# Shaping a nanobody interface with L-rhamnose mutarotase

The target is L-rhamnose mutarotase from Deinococcus, or possibly one domain of it: MQRIASVIRLRPEHRDEYLRLHANPWPEVMATLRRVGVSNYSIFLHGDTLFSYLEFHGNSWEEAQAEIARDPKTREWWTHTDPCQEPVPGARPGEWWSTMTPVFLLE

The starting binder is a nanobody (VHH): QVQLVESGGGLVRTGGSLRLSCAASGSISSSDVFKWYRQAPGLQREWIATIHPGGSTFYASSVEGRFTGSRENEETVYLYLNNLEPEDTAVYYCEVFILDERQPYWGQGTQVTVSS

Computed backbone of the complex, before any changes:
């Protein structure tokens, strides 16, 4: 099992839209996430920074992300959510959500 | 690369109407999302409309019922401005978000001026 935490910036002009979308998430999008092995998926907002955490129970996170990206309902969902977001300052070239380095775990 | 050109702005009296156009060139697909914004002098840029793939539209409360967006094809969207008021005076900007690149592109804007 992998613990994956990431950050992205929320564009301030789209804050209300982003929050509304996540108060009423699409069941098909959540079903795809569960099917590929994602659990305990949380998104937190502080200022204009979104923090996400998830647990992945599959063999390859890269392959899981590719499968998620092929789901038509997930792609339709992203047409609503992705335009509300932008990379954090200091993100690597081509990076959307910036992956955080784990520094401590208490099981 | 994607380039956007807005057109159709101008001077109009209160209560008048205009149609703005946004024409995109380059690699545009049916998954890409158009948005309209405006910026009045001394104010921050304000989101006013979103035109989703397939033509679904959403509006800011400040313009809902007066403005209508539409998508003519993959590369061209319109914004119909009706019942214009002096507070609608602004530069109007088009943005396209290219989903597969996760990259926004912006036009240069078109001026709308509403006189009393």
């Amino acid at each position: 099992m992998q613990r994956i935490a990431s950050v992205i910036r929320l564009r301030p002009e789209h804050r209300d839209e982003y929050l509304r979308l996540h108060a009423n998430p699409w069941p098909e999008v959540m079903a795809t996430l569960r099917r590929v092995g994602v659990s305990n998926y949380s998104i937190f907002l502080h200022g204009d920074t979104l923090f996400s955490y998830l647990e992945f129970h599959g063999n390859s996170w890269e392959e899981a992300q590719a499968e998620i990206a092929r789901d038509p309902k997930t792609r339709e969902w992203w047409t609503h959510t992705d335009p509300c977001q932008e990379p954090v300052p200091g993100a690597r070239p081509g990076e959307w959500w910036s992956t955080m380095t784990p520094v401590f775990l208490l099981e | 690369q994607v380039q956007l050109v807005e057109s159709g702005g101008g001077l109009v009296r209160t209560g008048g109407s205009l149609r703005l156009s946004c024409a995109a060139s380059g690699s545009i697909s049916s998954s890409d999302v158009f948005k309209w914004y405006r910026q009045a002098p001394g104010l921050q840029r304000e989101w006013i409309a979103t035109i989703h793939p397939g033509g679904s539209t959403f509006y800011a409360s400040s313009v809902e019922g007066r403005f209508t967006g539409s998508r003519e094809n993959e590369e061209t969207v319109y914004l119909y401005l009706n019942n214009l008021e002096p507070e609608d005076t602004a530069v109007y900007y088009c943005e396209v978000f290219i989903l597969d690149e996760r990259q926004p592109y912006w036009g240069q804007g078109t001026q709308v001026t509403v006189s009393s």

The site spans target residues D16, E17, R20, R75, W78, T79, H80, D82, P83 and C84 in helices, and R11, E13, H14 and W96 in loops. The binder meets it with all three CDR loops and with framework residues Y37 and W47. Numbering is sequential along each chain and follows no antibody scheme.

Every structure and binding outcome here is computed, and none is measured. Each candidate is made from, and compared with, the parent sequence, meaning the best design up to that point.

## CDR1 and CDR2 along the target's helices

The first candidate combines V33→Y, H52→Y and P53→L, and is likely to bind the target far less avidly than the parent sequence. In the parent, binder V33 rests against target T79 and P83, H52 hydrogen-bonds to target H80, and P53 touches T79. The candidate cannot be placed reliably. Three larger side chains may crowd this surface, but no single edit can be blamed, and all are dropped.

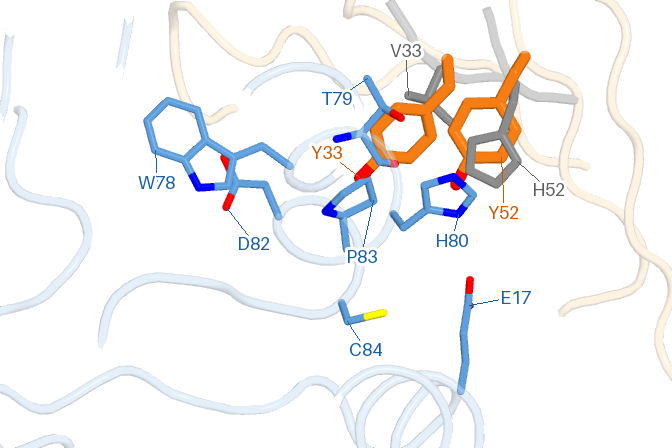
H52→Y and V33→Y are laid onto the parent's pose near target T79, H80 and P83, with old side chains gray, new ones orange and target residues blue. Each close-up shows one of several predicted models, with close polar atoms joined by dashes; the text counts only contacts that most of the models share.

If S31→R is engineered into CDR1, the target is predicted to find the binder a much looser partner. The serine only grazes target R75 and T79, and with arginine the model settles on no clear arrangement. Repulsion from R75 is conceivable, but there are no new contacts to confirm it. The edit is set aside.

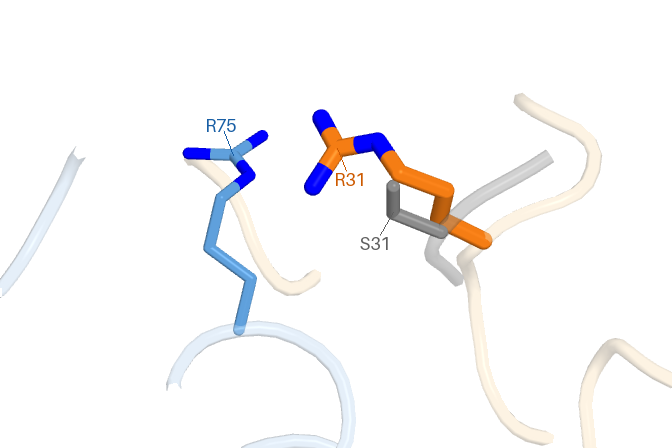
S31→R is shown beside target R75.

It seems from the model that F58→R, in CDR2, is favorable to binding. The phenylalanine lies against target H80, whereas the arginine reaches E17 and R20 and forms a salt bridge with E17. Binder K35 loses its own bridge to E17, and R58 sits close to the like charge of R20. Engaging this helix from position 58 apparently outweighs those costs, and the candidate becomes the parent sequence.

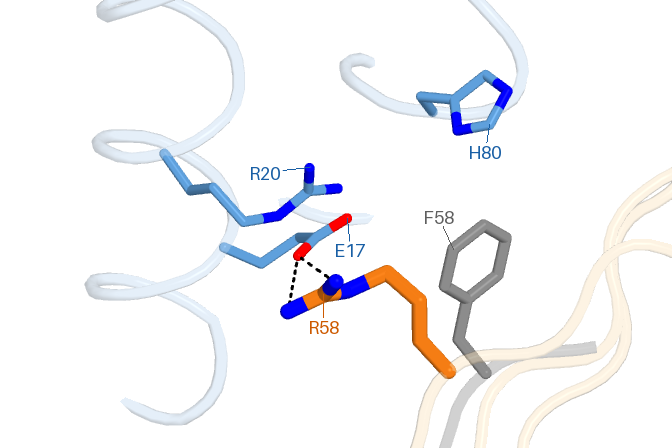
F58→R is shown with target E17, R20 and H80.

## The charged positions of CDR3

For D100→Q, the prediction is a far worse binder. The aspartate forms a salt bridge with target R75, while the neutral glutamine finds no lasting partner. Elsewhere, binder K35 gains a hydrogen bond to the backbone of target P83 but comes near positively charged R11. Both the missing negative charge and this rearrangement may contribute. D100 stays.

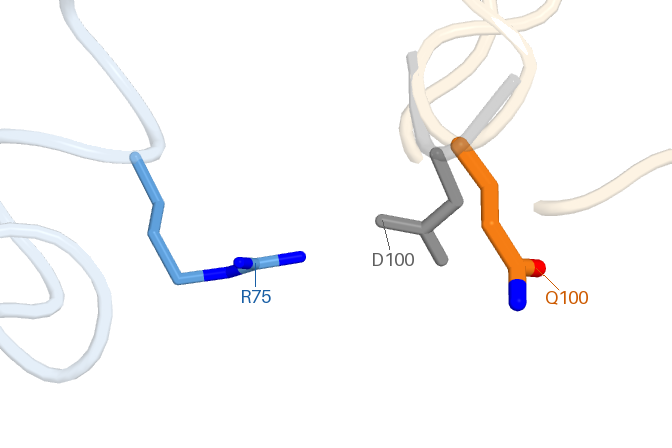
D100→Q is shown beside target R75.

Placed together in the parent sequence, R58→N, F97→Y and R102→P shift predicted binding very unfavorably. They remove the salt bridges from binder R58 to target E17 and from R102 to target D82, and add a hydroxyl where F97 meets target D82, P83 and W96. Proline also constrains the loop backbone. No dependable complex emerges, so the causes cannot be separated, and the parent is kept.

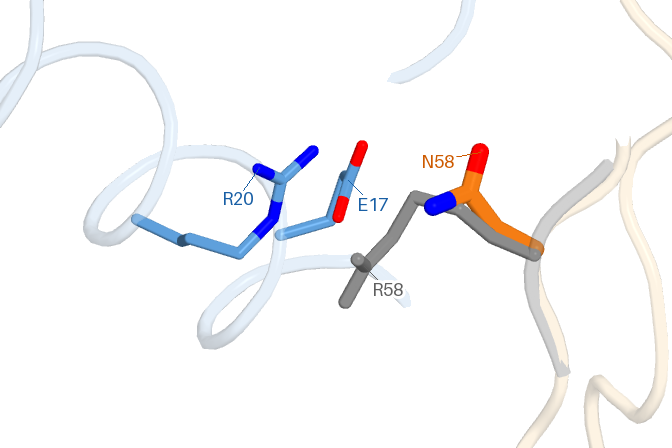
R58→N is laid onto the parent's pose near target E17 and R20.

With R102→M alone in place, the binder is predicted to underperform the parent sequence by a wide margin. The arginine pairs with target D82 while lying against target W96. Methionine offers a long side chain but no charge, and the model cannot dock it with confidence. This suggests that nonpolar contact is not enough here, and R102 is retained.

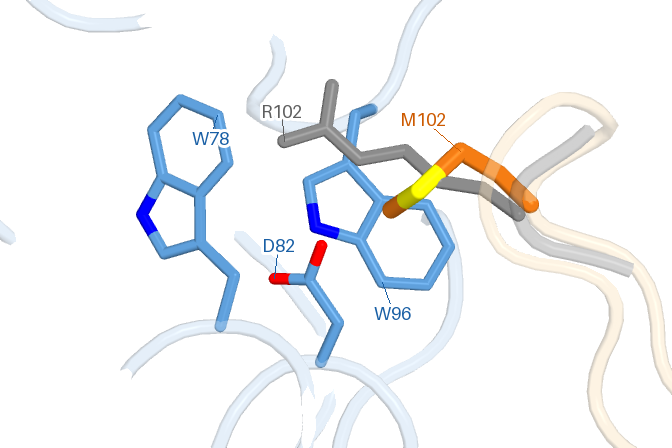
R102→M is laid onto the parent's pose near target W78, D82 and W96.

The D100→S candidate is likely to bind the target less avidly than the parent sequence. Like glutamine, serine gives up the bridge to target R75 and makes no stable contact in its place. Both neutral replacements lose ground, which points to a useful role for the acid, although the contacts do not clearly show why serine costs less. The aspartate remains.

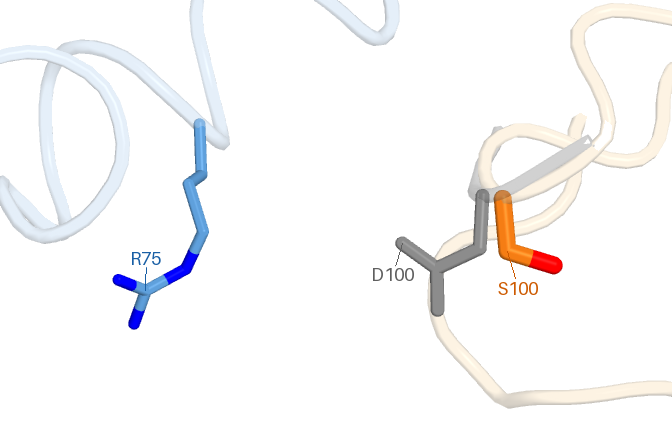
D100→S is shown beside target R75.

## The nonpolar side chains of CDR3

If F97→W is introduced, the target is expected to find a much looser partner. Tryptophan touches the same target residues as phenylalanine: D82, P83 and W96. However, binder L99 loses contact with D82, and K35 again approaches target R11 and bonds to the P83 backbone. The larger ring may displace its neighbors, so an unchanged set of partners need not mean an equally good fit. The edit is dropped.

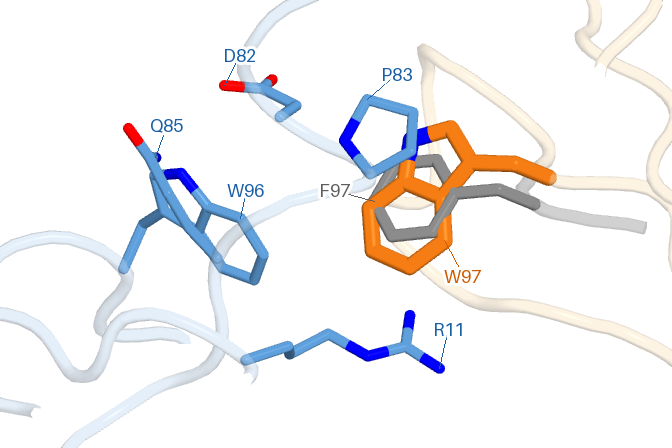
F97→W is shown with target R11, D82, P83 and W96.

F97→M also seems, in the model, strongly unfavorable to binding. Methionine merely brushes target D82, P83, Q85 and W96. Binder Y37 trades its hydrogen bond to target H14 for one to E13, R58 leaves target R20, L99 leaves T79, and K35 shifts as before. A flexible chain probably cannot supply the broad, flat surface of the ring. F97 is kept.

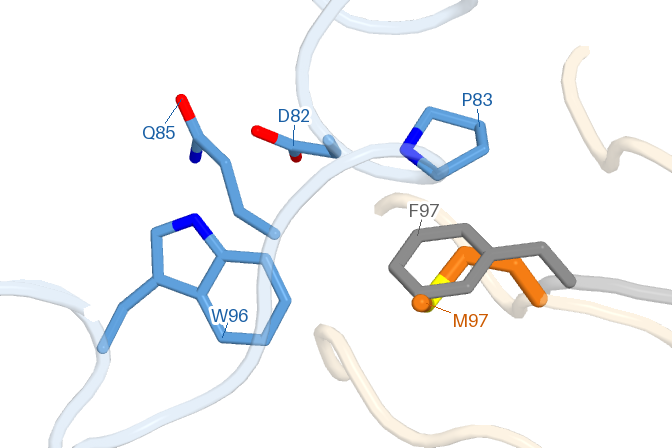
F97→M is shown with target D82, P83, Q85 and W96.

Next comes L99→F, probably a worse binder by the prediction. Leucine nestles against target W78, T79 and D82, but phenylalanine keeps only W78 and T79, and binder K35 makes the same move toward R11 and P83. A rigid ring may be the wrong shape to follow this stretch of helix. The parent stands.

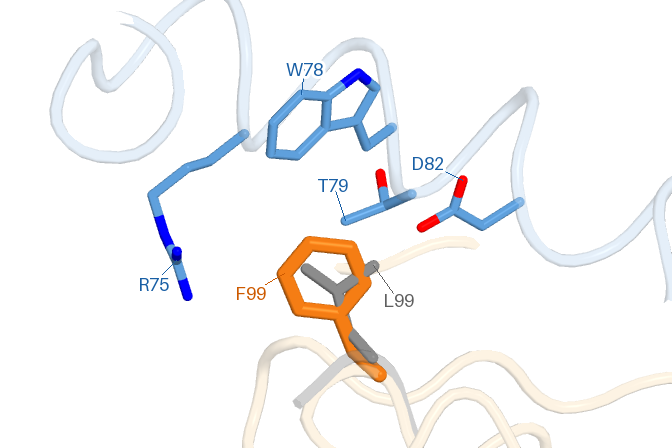
L99→F is shown with target R75, W78, T79 and D82.

L99→M, placed in the parent sequence, shifts predicted binding favorably. Methionine keeps contact with target W78, T79 and D82, and its unbranched chain may adapt to them better than leucine does. The contacts alone do not explain the gain, especially as binder D100 loses its bridge to R75. That bridge is evidently dispensable in this setting, which tempers the earlier reading of D100. This candidate, carrying R58 and M99, becomes the parent sequence.

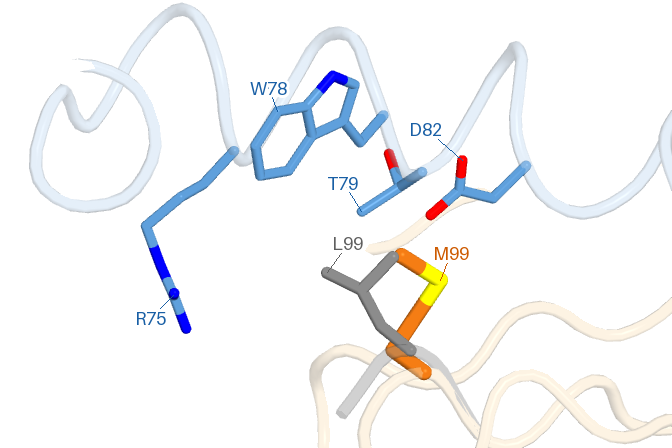
L99→M is shown with target R75, W78, T79 and D82.

## CDR3 and its surroundings

With S30→D, S31→A and M99→I in place, the binder is predicted to fall far short of the parent sequence. Position 30 stays clear of the target, and position 31 only skims target T79 either way. Isoleucine keeps T79 but loses W78 and D82, while binder Y37 picks up target E13. The branched side chain at 99 is a plausible suspect, though it is not tested alone. None of these edits is kept.

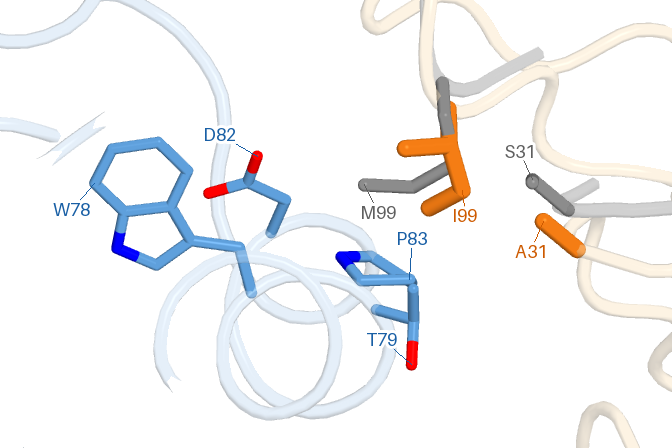
M99→I and S31→A are shown with target W78, T79, D82 and P83.

The candidate with V33→A, E95→T and R102→G is likely to bind far less avidly than the parent sequence. The edits trim the side chain that meets target T79 and P83, remove the acid paired with target R11, and delete the arginine that engages D82 and W96. The model finds no trustworthy placement. Any of these losses could matter, and the parent is unchanged.

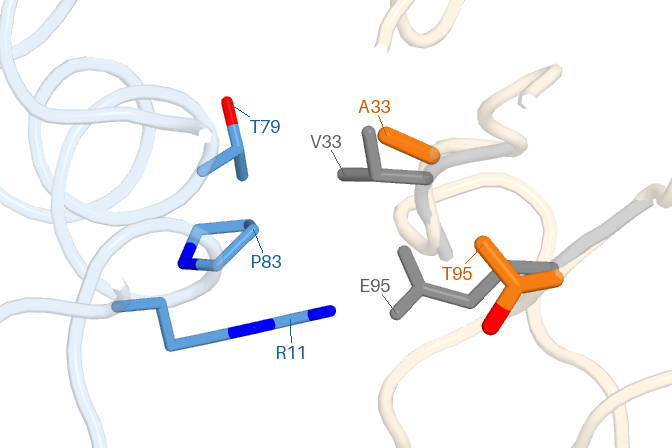
V33→A and E95→T are laid onto the parent's pose near target R11, T79 and P83.

If F97→T is made, the target is predicted to find a far looser partner. Small, polar threonine probably cannot span target D82, P83 and W96 as the ring does, and the position of the binder becomes uncertain. Phenylalanine stays.

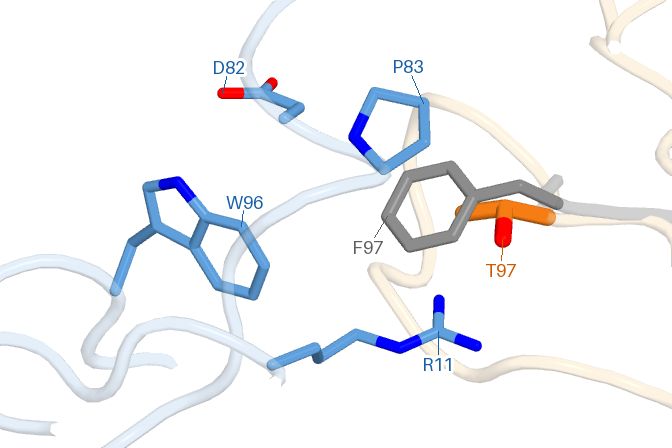
F97→T is laid onto the parent's pose near target R11, D82, P83 and W96.

It seems that F97→W, now tried alongside M99, is again very unfavorable to predicted binding. The ring still meets target D82, P83 and W96, but binder Y37 no longer rests against target H14, and K35 shifts toward R11 and the P83 backbone. A more flexible neighbor at 99 apparently does not make room for tryptophan, and the edit is discarded.

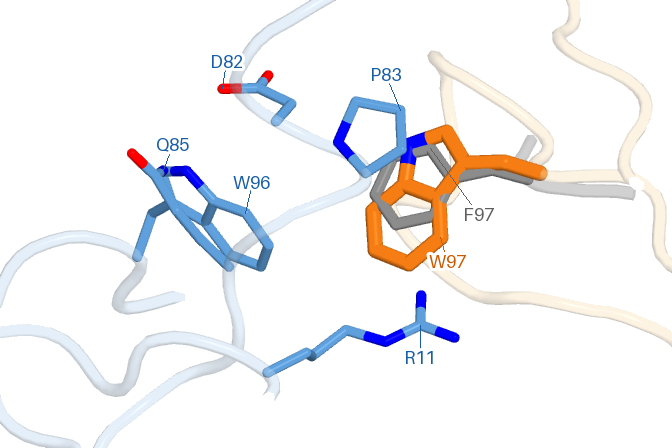
F97→W is shown with target R11, D82, P83, Q85 and W96.

The combination of M99→Y, R102→H and P104→I probably makes a far worse binder. Like phenylalanine at 99, tyrosine keeps target W78 and T79 but misses D82. Histidine stays against W96 while offering D82 a hydrogen bond instead of a salt bridge, and position 104 still only skirts target R11. Binder K35 shifts again, and Y37 loses its packing with H14 while bonding to E13. A poorer grip around D82 may be the shared problem, and the parent is retained.

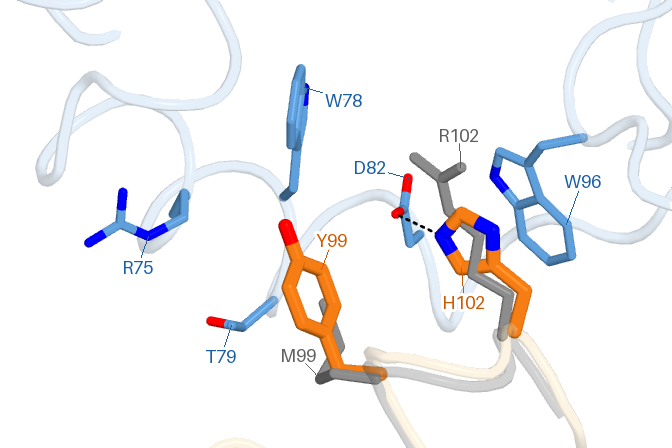
M99→Y and R102→H are shown with target W78, T79, D82 and W96.

F97→Y on its own shifts predicted binding sharply for the worse. Tyrosine holds on to target D82 and P83 but loses W96, and binder K35 nears target R11. Even one added hydroxyl seems enough to unseat the ring, so F97 remains.

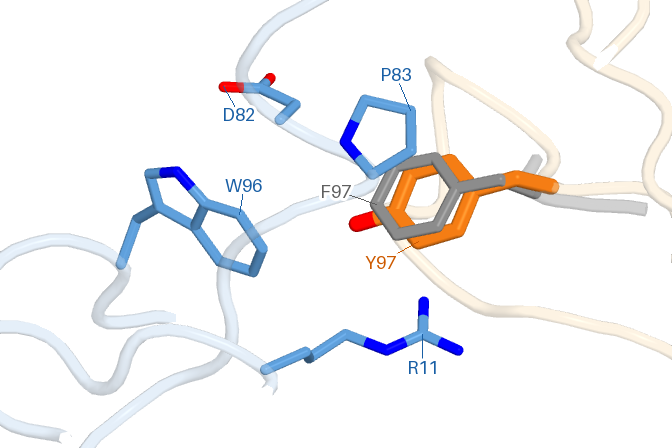
F97→Y is shown with target R11, D82, P83 and W96.

## CDR1 and CDR2 near target R75 and E17

With S31→R, H52→Y and R58→Y in place, the binder is predicted to outbind the parent sequence. Where S31 only grazes target T79, R31 lies along R75 and T79 and hydrogen-bonds to the R75 backbone, despite the like charges. Y52 keeps the histidine's contact with target H80 and adds a hydrogen bond to E17. Y58 still covers E17 and R20, giving up the salt bridge but also the positive charge beside R20. Binder K35 regains its bridge to E17 and rests against P83, while T50 also hydrogen-bonds to E17.

This network around E17 may account for the gain, but no edit can take individual credit. S31→R fares badly alone in the starting binder, and H52→Y belongs to an earlier losing combination, so context appears to matter. All three edits are carried forward.

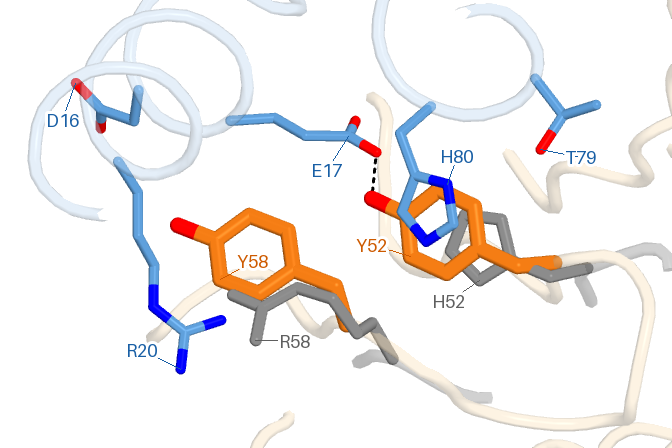
R58→Y and H52→Y are shown with target E17, R20, T79 and H80.

## The interface as a whole

The best design carries S31→R, H52→Y, F58→Y and L99→M. Its interface is modelled with confidence, and it is predicted to bind far better than the starting binder.

Its sequence is: QVQLVESGGGLVRTGGSLRLSCAASGSISSRDVFKWYRQAPGLQREWIATIYPGGSTYYASSVEGRFTGSRENEETVYLYLNNLEPEDTAVYYCEVFIMDERQPYWGQGTQVTVSS

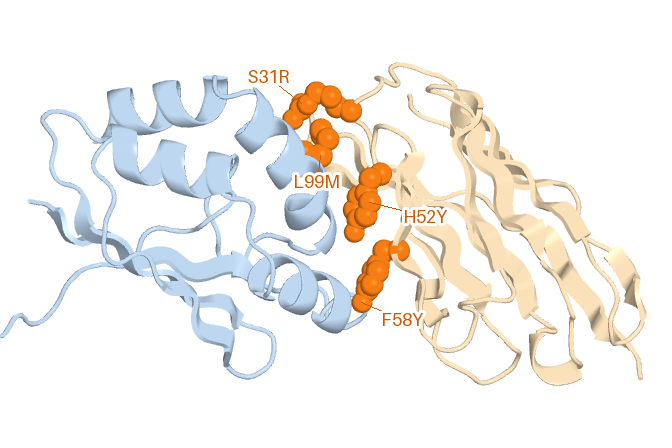
The final complex is shown with the target pale blue, the binder pale orange and the side chains that differ from the start as orange spheres.

The predictions favor a closely fitted CDR3 around target W78, T79, D82, P83 and W96. Binder position 97 wants phenylalanine, since larger, smaller, flexible and hydroxyl-bearing replacements all lose. Position 99 favors a flexible nonpolar chain that reaches D82, with methionine the best tried. Position 102 favors arginine, which pairs with D82 while lying against W96. Aspartate at 100 is preferred to the neutral replacements tried, although its salt bridge is absent from the best design.

Around target E17, R20 and H80, the predictions favor tyrosines at binder 52 and 58, supported by K35 and T50 and accompanied by R31 near R75. These three substitutions are supported only as a set. Binder V33 and P53 against T79, Y37 and W47 against H14, and E95 paired with R11 complete the interface, though none is tested alone.

The changes to avoid are replacing F97, putting a rigid ring at 99, and removing the charge at 100 or 102. A shift of binder K35 toward target R11 is also a warning sign, as it recurs in candidates predicted to bind less well, though it may be a symptom of poor fit rather than its cause.